The target is the RNase III domain of ribonuclease 3 from Francisella philomiragia subsp. philomiragia.

Target sequence: YSRLYKILGYSFKNYTLLVRALTHRSKTKKNYERLEFLGDSILGFVIAEVLYMEFPDLAEGKLSQIRSKLVKGVTLANLALNFKLDEYIILGASEQGGHKREKILEDVFEAIIGAIYLDSD

Starting nanobody, numbered sequentially along the chain: EVQLVESGGGLVQPGGSLRLSCAASGRTPGIPAMGWFRQAPGQEREFVALIRWGDGDTDYSDSAKGRFTISRDNAKNTVYLQMNSLKPEDTGVYFCAALAILHPAEMYWGQGTQVTVSS

Structure prediction before any mutation:
């Protein structure tokens, strides 16, 4: 995974967290869904924090609008492709060829955020 | 590490136009959006415009809406701000910014380019 660590800018200490974050439910019960749940909340928090600190002139309504644009599924799927996560996604037989599906890319990206959070803290 | 270099600032008369450019280099994959901010002397830095990098969706401050247009050129890794119908109150230093969201989340800033609107 050394190439992936370079692209992410983070090197995992716990290999199991990384593999789980990359694994679709079609492959195993120990997949990315619980990490995605955690990562969704973390993403919302860190975006809100940055917007709060860096956009002091904006009212809450505009801040919420910008946050919504940044956490949209298409935005997260594009980020996942930029990180080359599609090359590392582990799919079961029923999902083969789905490495670039928007929903899978979105979910894996959030799961990676959740996994980094658990691995770093 | 992302480096942002702005250009295109200058002196212009009221009602005039300027086009700002921001070239991004060393860009990390974790930047979903780029934008423009401005700062007049003695004022806080204020939001002007934002563009989502992936699909080009845009957002504007109330003061910019209808007069300014943010755009991008993916081939050049460049973001533009077309400023029309410029007013003296648009005077300030214009900063390009990039929002990074993958550990840690933070803003990257350019050094700024001066825009002066005066007769």
């Amino acid at each position: 995974y050394s190439r992936l660590y370079k692209i992410l800018g983070y090197s995992f200490k716990n290999y199991t967290l990384l593999v789980r974050a990359l694994t679709h439910r079609s492959k195993t019960k120990k997949n990315y869904e619980r990490l995605e749940f955690l990562g969704d909340s973390i993403l919302g928090f860190v975006i809100a924090e940055v917007l709060y600190m860096e956009f002091p002139d904006l009212a809450e309504g505009k801040l919420s609008q910008i946050r919504s644009k940044l956490v949209k599924g298409v935005t997260l799927a594009n980020l996942a492709l930029n990180f080359k996560l599609d090359e590392y996604i582990i799919l079961g037989a029923s999902e083969q060829g789905g490495h670039k599906r928007e929903k899978i890319l979105e979910d894996v990206f959030e799961a990676i955020i959740g996994a980094i959070y658990l691995d770093s803290d | 590490e992302v480096q942002l270099v702005e250009s295109g600032g200058g002196l212009v008369q009221p009602g005039g136009s300027l086009r700002l450019s921001c070239a991004a280099s060393g860009r990390t994959p974790g930047i979903p959006a780029m934008g423009w901010f401005r700062q007049a002397p003695g004022q806080e830095r204020e939001f002007v415009a934002l563009i989502r990098w992936g699909d080009g969706d845009t957002d504007y401050s109330d003061s910019a809406k209808g007069r300014f247009t943010i755009s991008r050129d993916n081939a050049k890794n460049t973001v533009y701000l077309q400023m029309n119908s410029l007013k003296p109150e648009d005077t300030g230093v214009y900063f390009c910014a990039a929002l990074a969201i993958l550990h840690p989340a933070e803003m990257y800033w350019g050094q700024g380019t001066q825009v002066t609107v005066s007769s």

All structures and binding effects described here came from computation, and none was measured.

The first mutant was I101A, in CDR3, where the isoleucine packed against the target's I47, L79 and F109. With I101A, predicted binding came out weaker than for the starting design, which remained the parent. The alanine only grazed the target's L43, L79 and I113. A lone methyl group was probably too short to fill this hydrophobic recess.

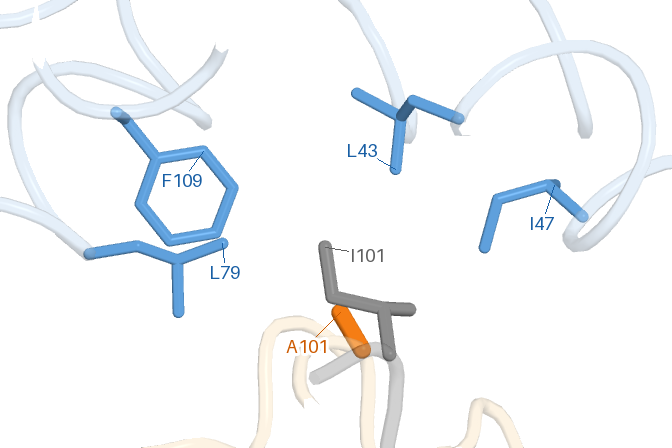
The I101A site, with the old side chain in gray, the new one in orange and the target's L43, I47, L79 and F109 in blue. Throughout, dashed lines are the polar contacts of just the one model drawn; the text counts only contacts that most of the models share.

G54F put an aromatic ring in CDR2, at a glycine that had just brushed the target's N78. Predicted binding went up, and this mutant became the parent. The phenylalanine lay against N78, L79 and N82 on a target helix, while the binder's T58 gained a backbone hydrogen bond, and its D59 a salt bridge, to the target's K69. Covering helix surface that glycine had left bare was the likely benefit.

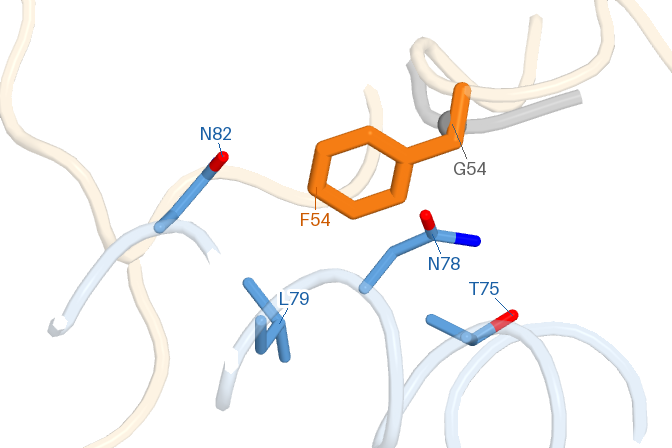
G54F beside the target's T75, N78, L79 and N82.

P29F replaced a CDR1 proline that rested on the target's N82 and F83 and made a backbone hydrogen bond to N82. The modelled interaction was essentially unaffected, so the parent stayed. The ring packed on the target's I7 and F83, the bond to N82 survived, and the binder's R27 reached the target backbone at K6 and I7. However, the binder's T58 and Y60 lost their backbone hydrogen bonds, which may have offset the gains.

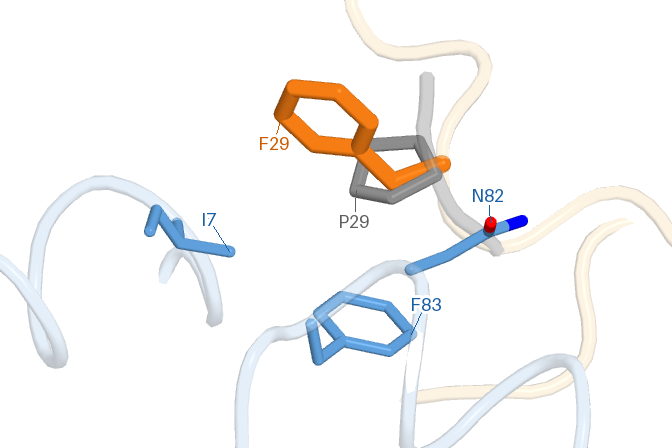
P29F with the target's I7, N82 and F83.

In CDR2, R52V exchanged an arginine that hydrogen-bonded to the backbone of the target's K69 and sat close to its K72. Introducing R52V raised the predicted affinity, and it was carried forward alongside G54F. The valine packed on K69, and the binder's D55 and D57 both formed salt bridges with K72. Removing a positive charge from beside these lysines probably relieved repulsion and let the aspartates pair with K72, which outweighed the lost hydrogen bond.

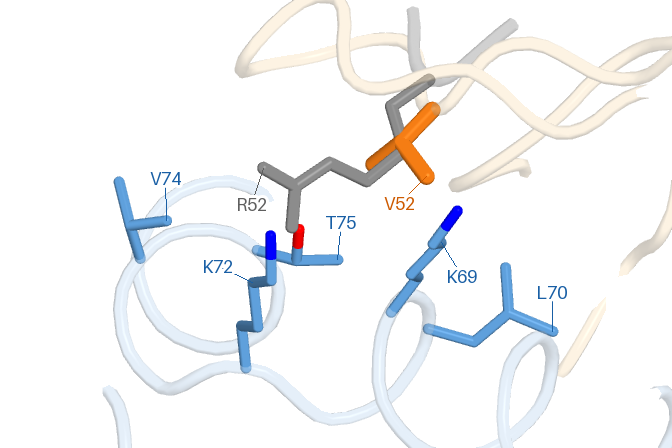
R52V among the target's K69, L70, K72, V74 and T75.

P29F was then tried on this new parent, whose proline still contacted the target's N82 and F83. Predicted binding looked unchanged, and the mutation was not kept. The phenylalanine preserved those contacts and added the target's I7, while the binder's L102 lost touch with the target's I116. The extra surface seemed to bring no net return.

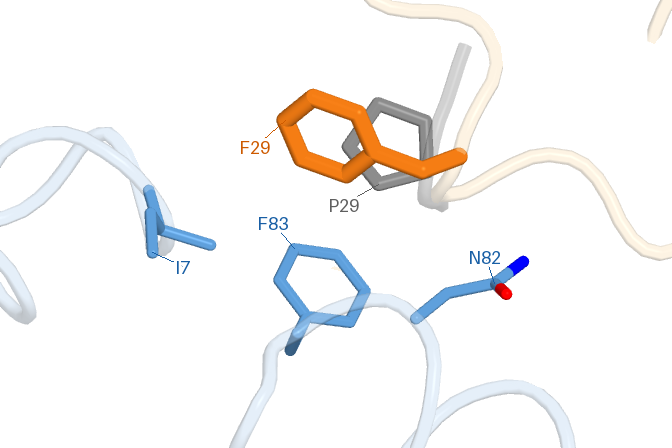
P29F in the R52V background, with the target's I7, N82 and F83.

I101V trimmed one carbon from the isoleucine lying against the target's I47, L79 and F109. With I101V, computed binding came out about equal to that of the parent, which was retained. Valine held on to I47 alone. Taken with the alanine mutant, this suggested that a branched side chain long enough to pack on I47 was sufficient.

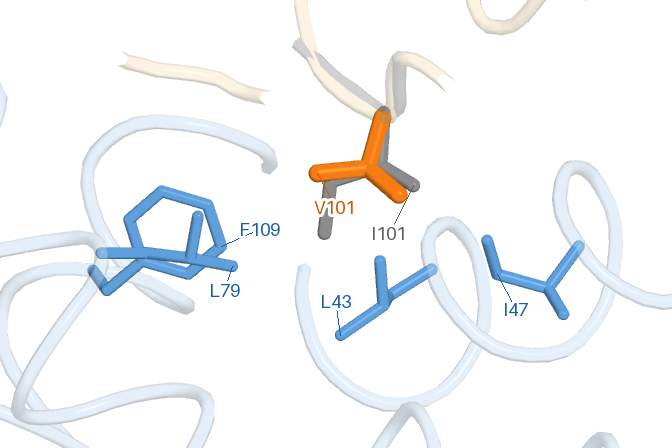
I101V facing the target's L43, I47, L79 and F109.

Next door, L102S put a small polar residue in place of a leucine that packed on the target's F83 and I116. Predicted binding stayed put, as did the parent. The serine made no persistent contact, and the binder's I101 lost the target's L79. The contacts did not explain why this cost so little, but the leucine appeared less important than its packing implied.

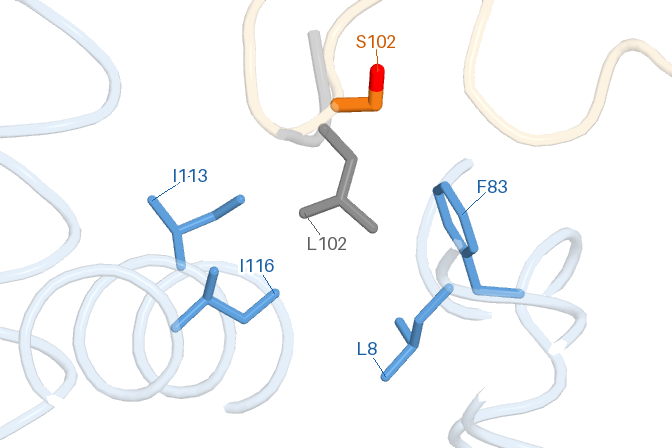
L102S near the target's L8, F83, I113 and I116.

D55L removed a CDR2 aspartate that was salt-bridged to the target's K72. The modelled interaction neither benefited nor suffered, and the aspartate was kept. The leucine found the target's V74 instead. Hydrophobic packing may have made up for the ion pair, particularly as the binder's D57 was still there to balance K72.

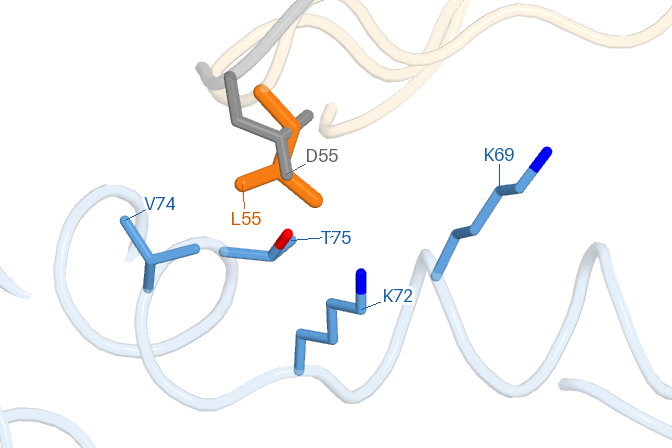
D55L with the target's K69, K72, V74 and T75.

D59Q neutralized a binder aspartate that bridged the target's K62 and K69 and packed on K62 and I66. Introducing it left the predicted affinity about the same, so the parent stood. The glutamine hydrogen-bonded to the target's Q65 and packed on I66 and K69, while the binder's D62 picked up a salt bridge to K62. These substitute contacts plausibly covered the loss.

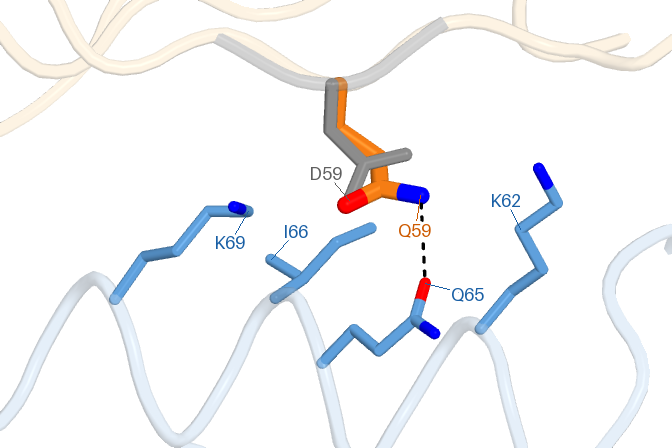
D59Q alongside the target's K62, Q65, I66 and K69.

R27W changed a CDR1 arginine that had no stable contact with the target in the parent. Computed binding afterwards appeared unchanged, and the mutation was dropped. The tryptophan found no lasting partner either, so its large ring presumably had nothing to bury itself against.

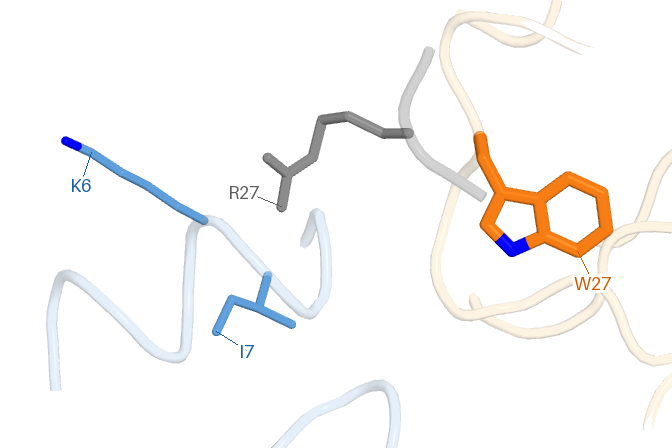
R27W and the target's K6 and I7.

P104T replaced a CDR3 proline that likewise made no consistent contact with the target. With P104T, predicted binding came out stronger than for the parent, and it joined G54F and R52V. The threonine itself only skimmed the target's V46, but its neighbours shifted. The binder's L102 gained the target's F109 and its A105 gained V50, while its I101 gave up L79 and F109 and its M107 gave up V50. Releasing the proline's backbone constraint may have let the loop settle better, although this exchange of contacts did not clearly account for the gain.

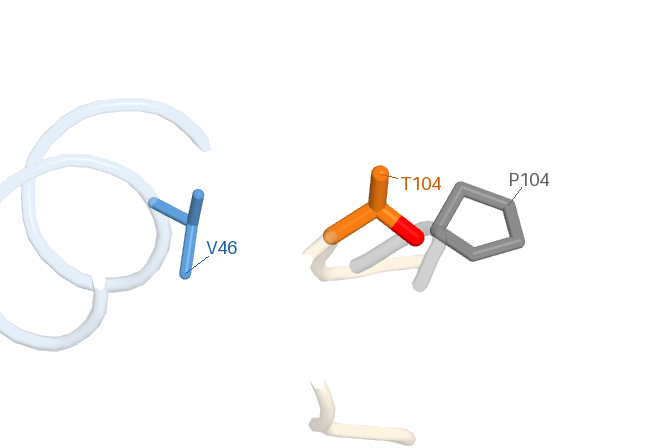
P104T next to the target's V46.

F54H put a smaller, more polar ring where the binder's phenylalanine now covered the target's T75, N78, L79 and N82. Predicted binding held level, and the phenylalanine stayed. The histidine packed on the target's V74, T75 and N78, and the binder's D57 and D59 each lost a salt bridge. This partly polar stretch of helix seemed to accept either ring.

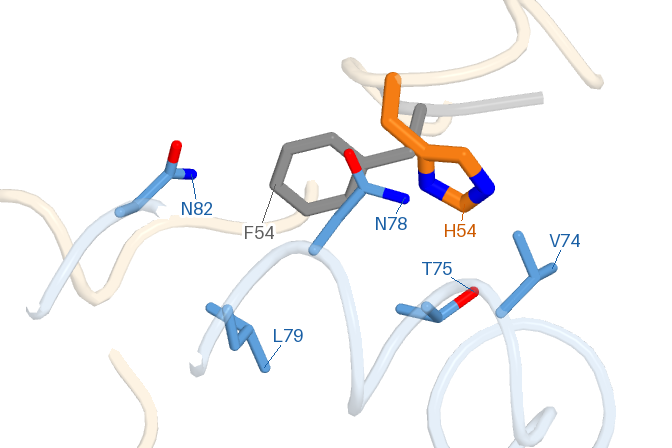
F54H against the target's V74, T75, N78, L79 and N82.

L102M altered the binder leucine that by now touched the target's L8, F83, F109 and I116. The computed interaction was much the same, and the parent was unchanged. The flexible, nonpolar methionine reproduced those contacts. Since serine had also been tolerated in an earlier parent, this position appeared to be undemanding.

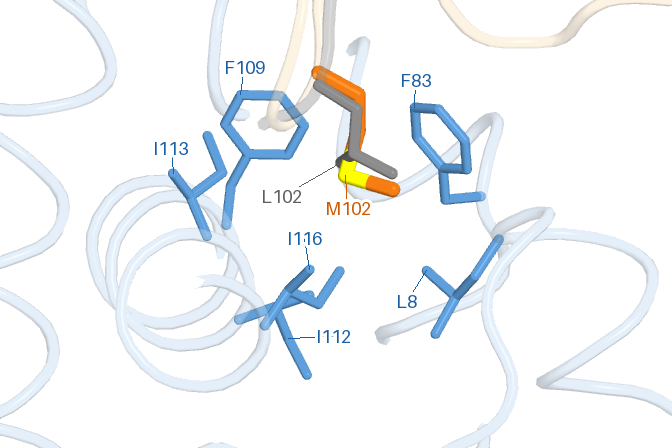
L102M among the target's L8, F83, F109, I112, I113 and I116.

P29I placed a branched aliphatic residue at the proline resting on the target's N82 and F83. Introducing P29I kept the predicted affinity where it was, and it was not adopted. Like phenylalanine, isoleucine reached the target's I7 and F83 and retained the backbone bond to N82. The binder's R27 also hydrogen-bonded to the target backbone from K6 to L8, yet these peripheral contacts apparently added little.

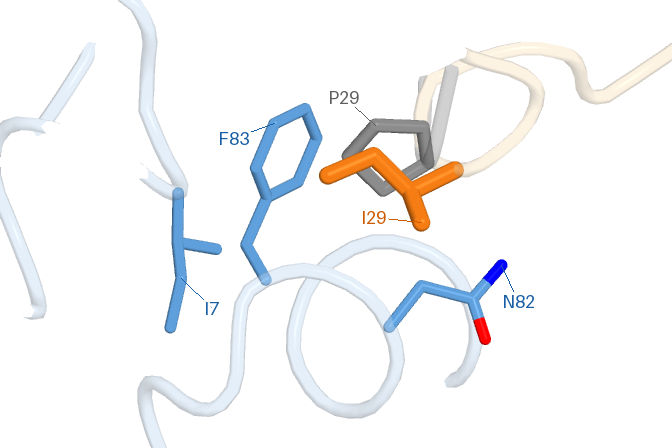
P29I with the target's I7, N82 and F83.

P32R brought a long, charged side chain to a CDR1 proline that packed on the target's L70 and L79. Predicted binding after this mutation was greatly reduced, and the proline was retained. The arginine hydrogen-bonded to the backbone of L70 and packed on L70, T75 and L79, but the binder's D57 lost its salt bridge to the target's K69 and its M107 lost the target's F55. Crowding a positive charge between leucines, close to the target's K69 and K72, was probably costly, and losing the proline's rigidity may have contributed.

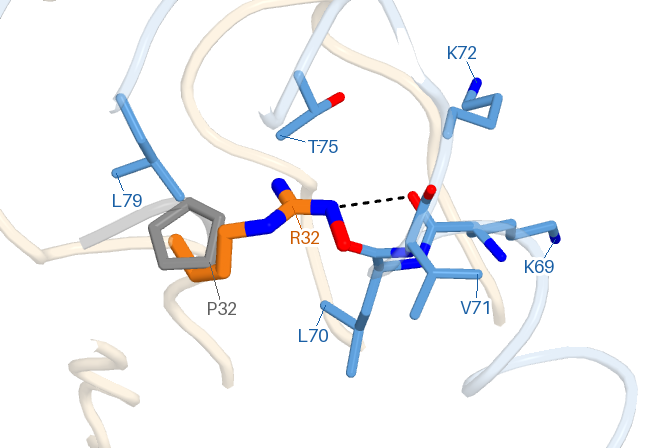
P32R amid the target's K69, L70, V71, K72, T75 and L79.

F54L swapped the ring lying on the target's T75, N78, L79 and N82 for an aliphatic side chain. With F54L, modelled binding came out about equal to that of the parent, which stayed in place. The leucine contacted the target's V74 and N78. Phenylalanine, histidine and leucine all packed on N78, so covering that part of the helix seemed to matter more than aromaticity.

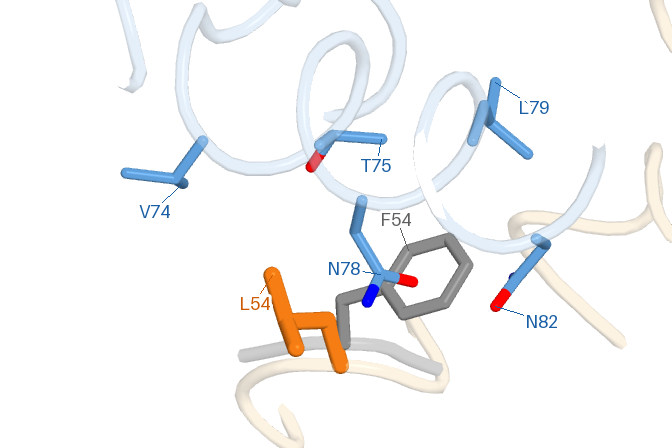
F54L beside the target's V74, T75, N78, L79 and N82.

P29F was revisited with P104T present, the proline still lying on the target's N82 and F83. Predicted binding did not move appreciably, and the parent was kept. The ring again added the target's I7 and the binder's R27 bonded to the nearby target backbone, while the binder's D59 lost its salt bridge to K69. As in the earlier backgrounds, extending this edge of the interface seemed to offer no advantage.

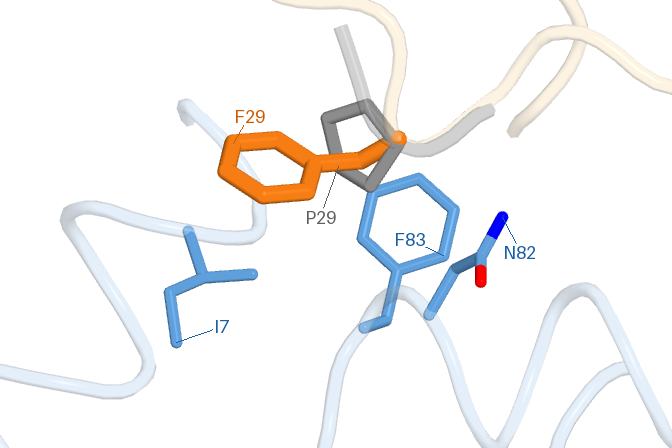
P29F in the P104T background, with the target's I7, N82 and F83.

The best design overall was R52V/G54F/P104T. It was predicted to bind far better than the starting nanobody, with a confidently modelled interface.

Final sequence: EVQLVESGGGLVQPGGSLRLSCAASGRTPGIPAMGWFRQAPGQEREFVALIVWFDGDTDYSDSAKGRFTISRDNAKNTVYLQMNSLKPEDTGVYFCAALAILHTAEMYWGQGTQVTVSS

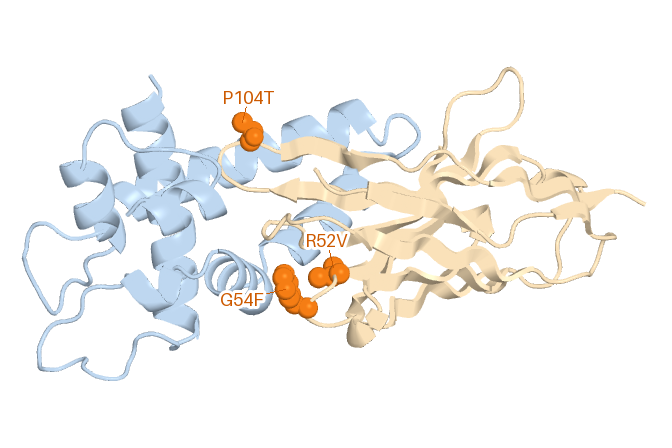
The final complex, with the target in pale blue, the binder in pale orange and the side chains at 52, 54 and 104 as orange spheres.

For this target, the predictions favored nonpolar side chains against its hydrophobic helical face and acidic ones near its lysines. The binder needed a branched hydrophobic residue at 101 against the target's I47, proline rather than arginine at 32 against L70 and L79, and a sizeable side chain at 54 over N78. A small neutral residue suited position 52, leaving binder aspartates 55, 57 and 59 to pair with the target's K62, K69 and K72, although those at 55 and 59 could each be replaced. Threonine was preferred to proline at 104. The binder's F37, F47 and M107 on the target's F55, and its L99 on V50 and L70, also formed part of the interface but were never mutated, while positions 27, 29 and 102 tolerated change without benefit. What the predictions argued against was shrinking position 101 to alanine, leaving glycine at 54, or placing a positive charge at 32 or 52, near the target's lysines.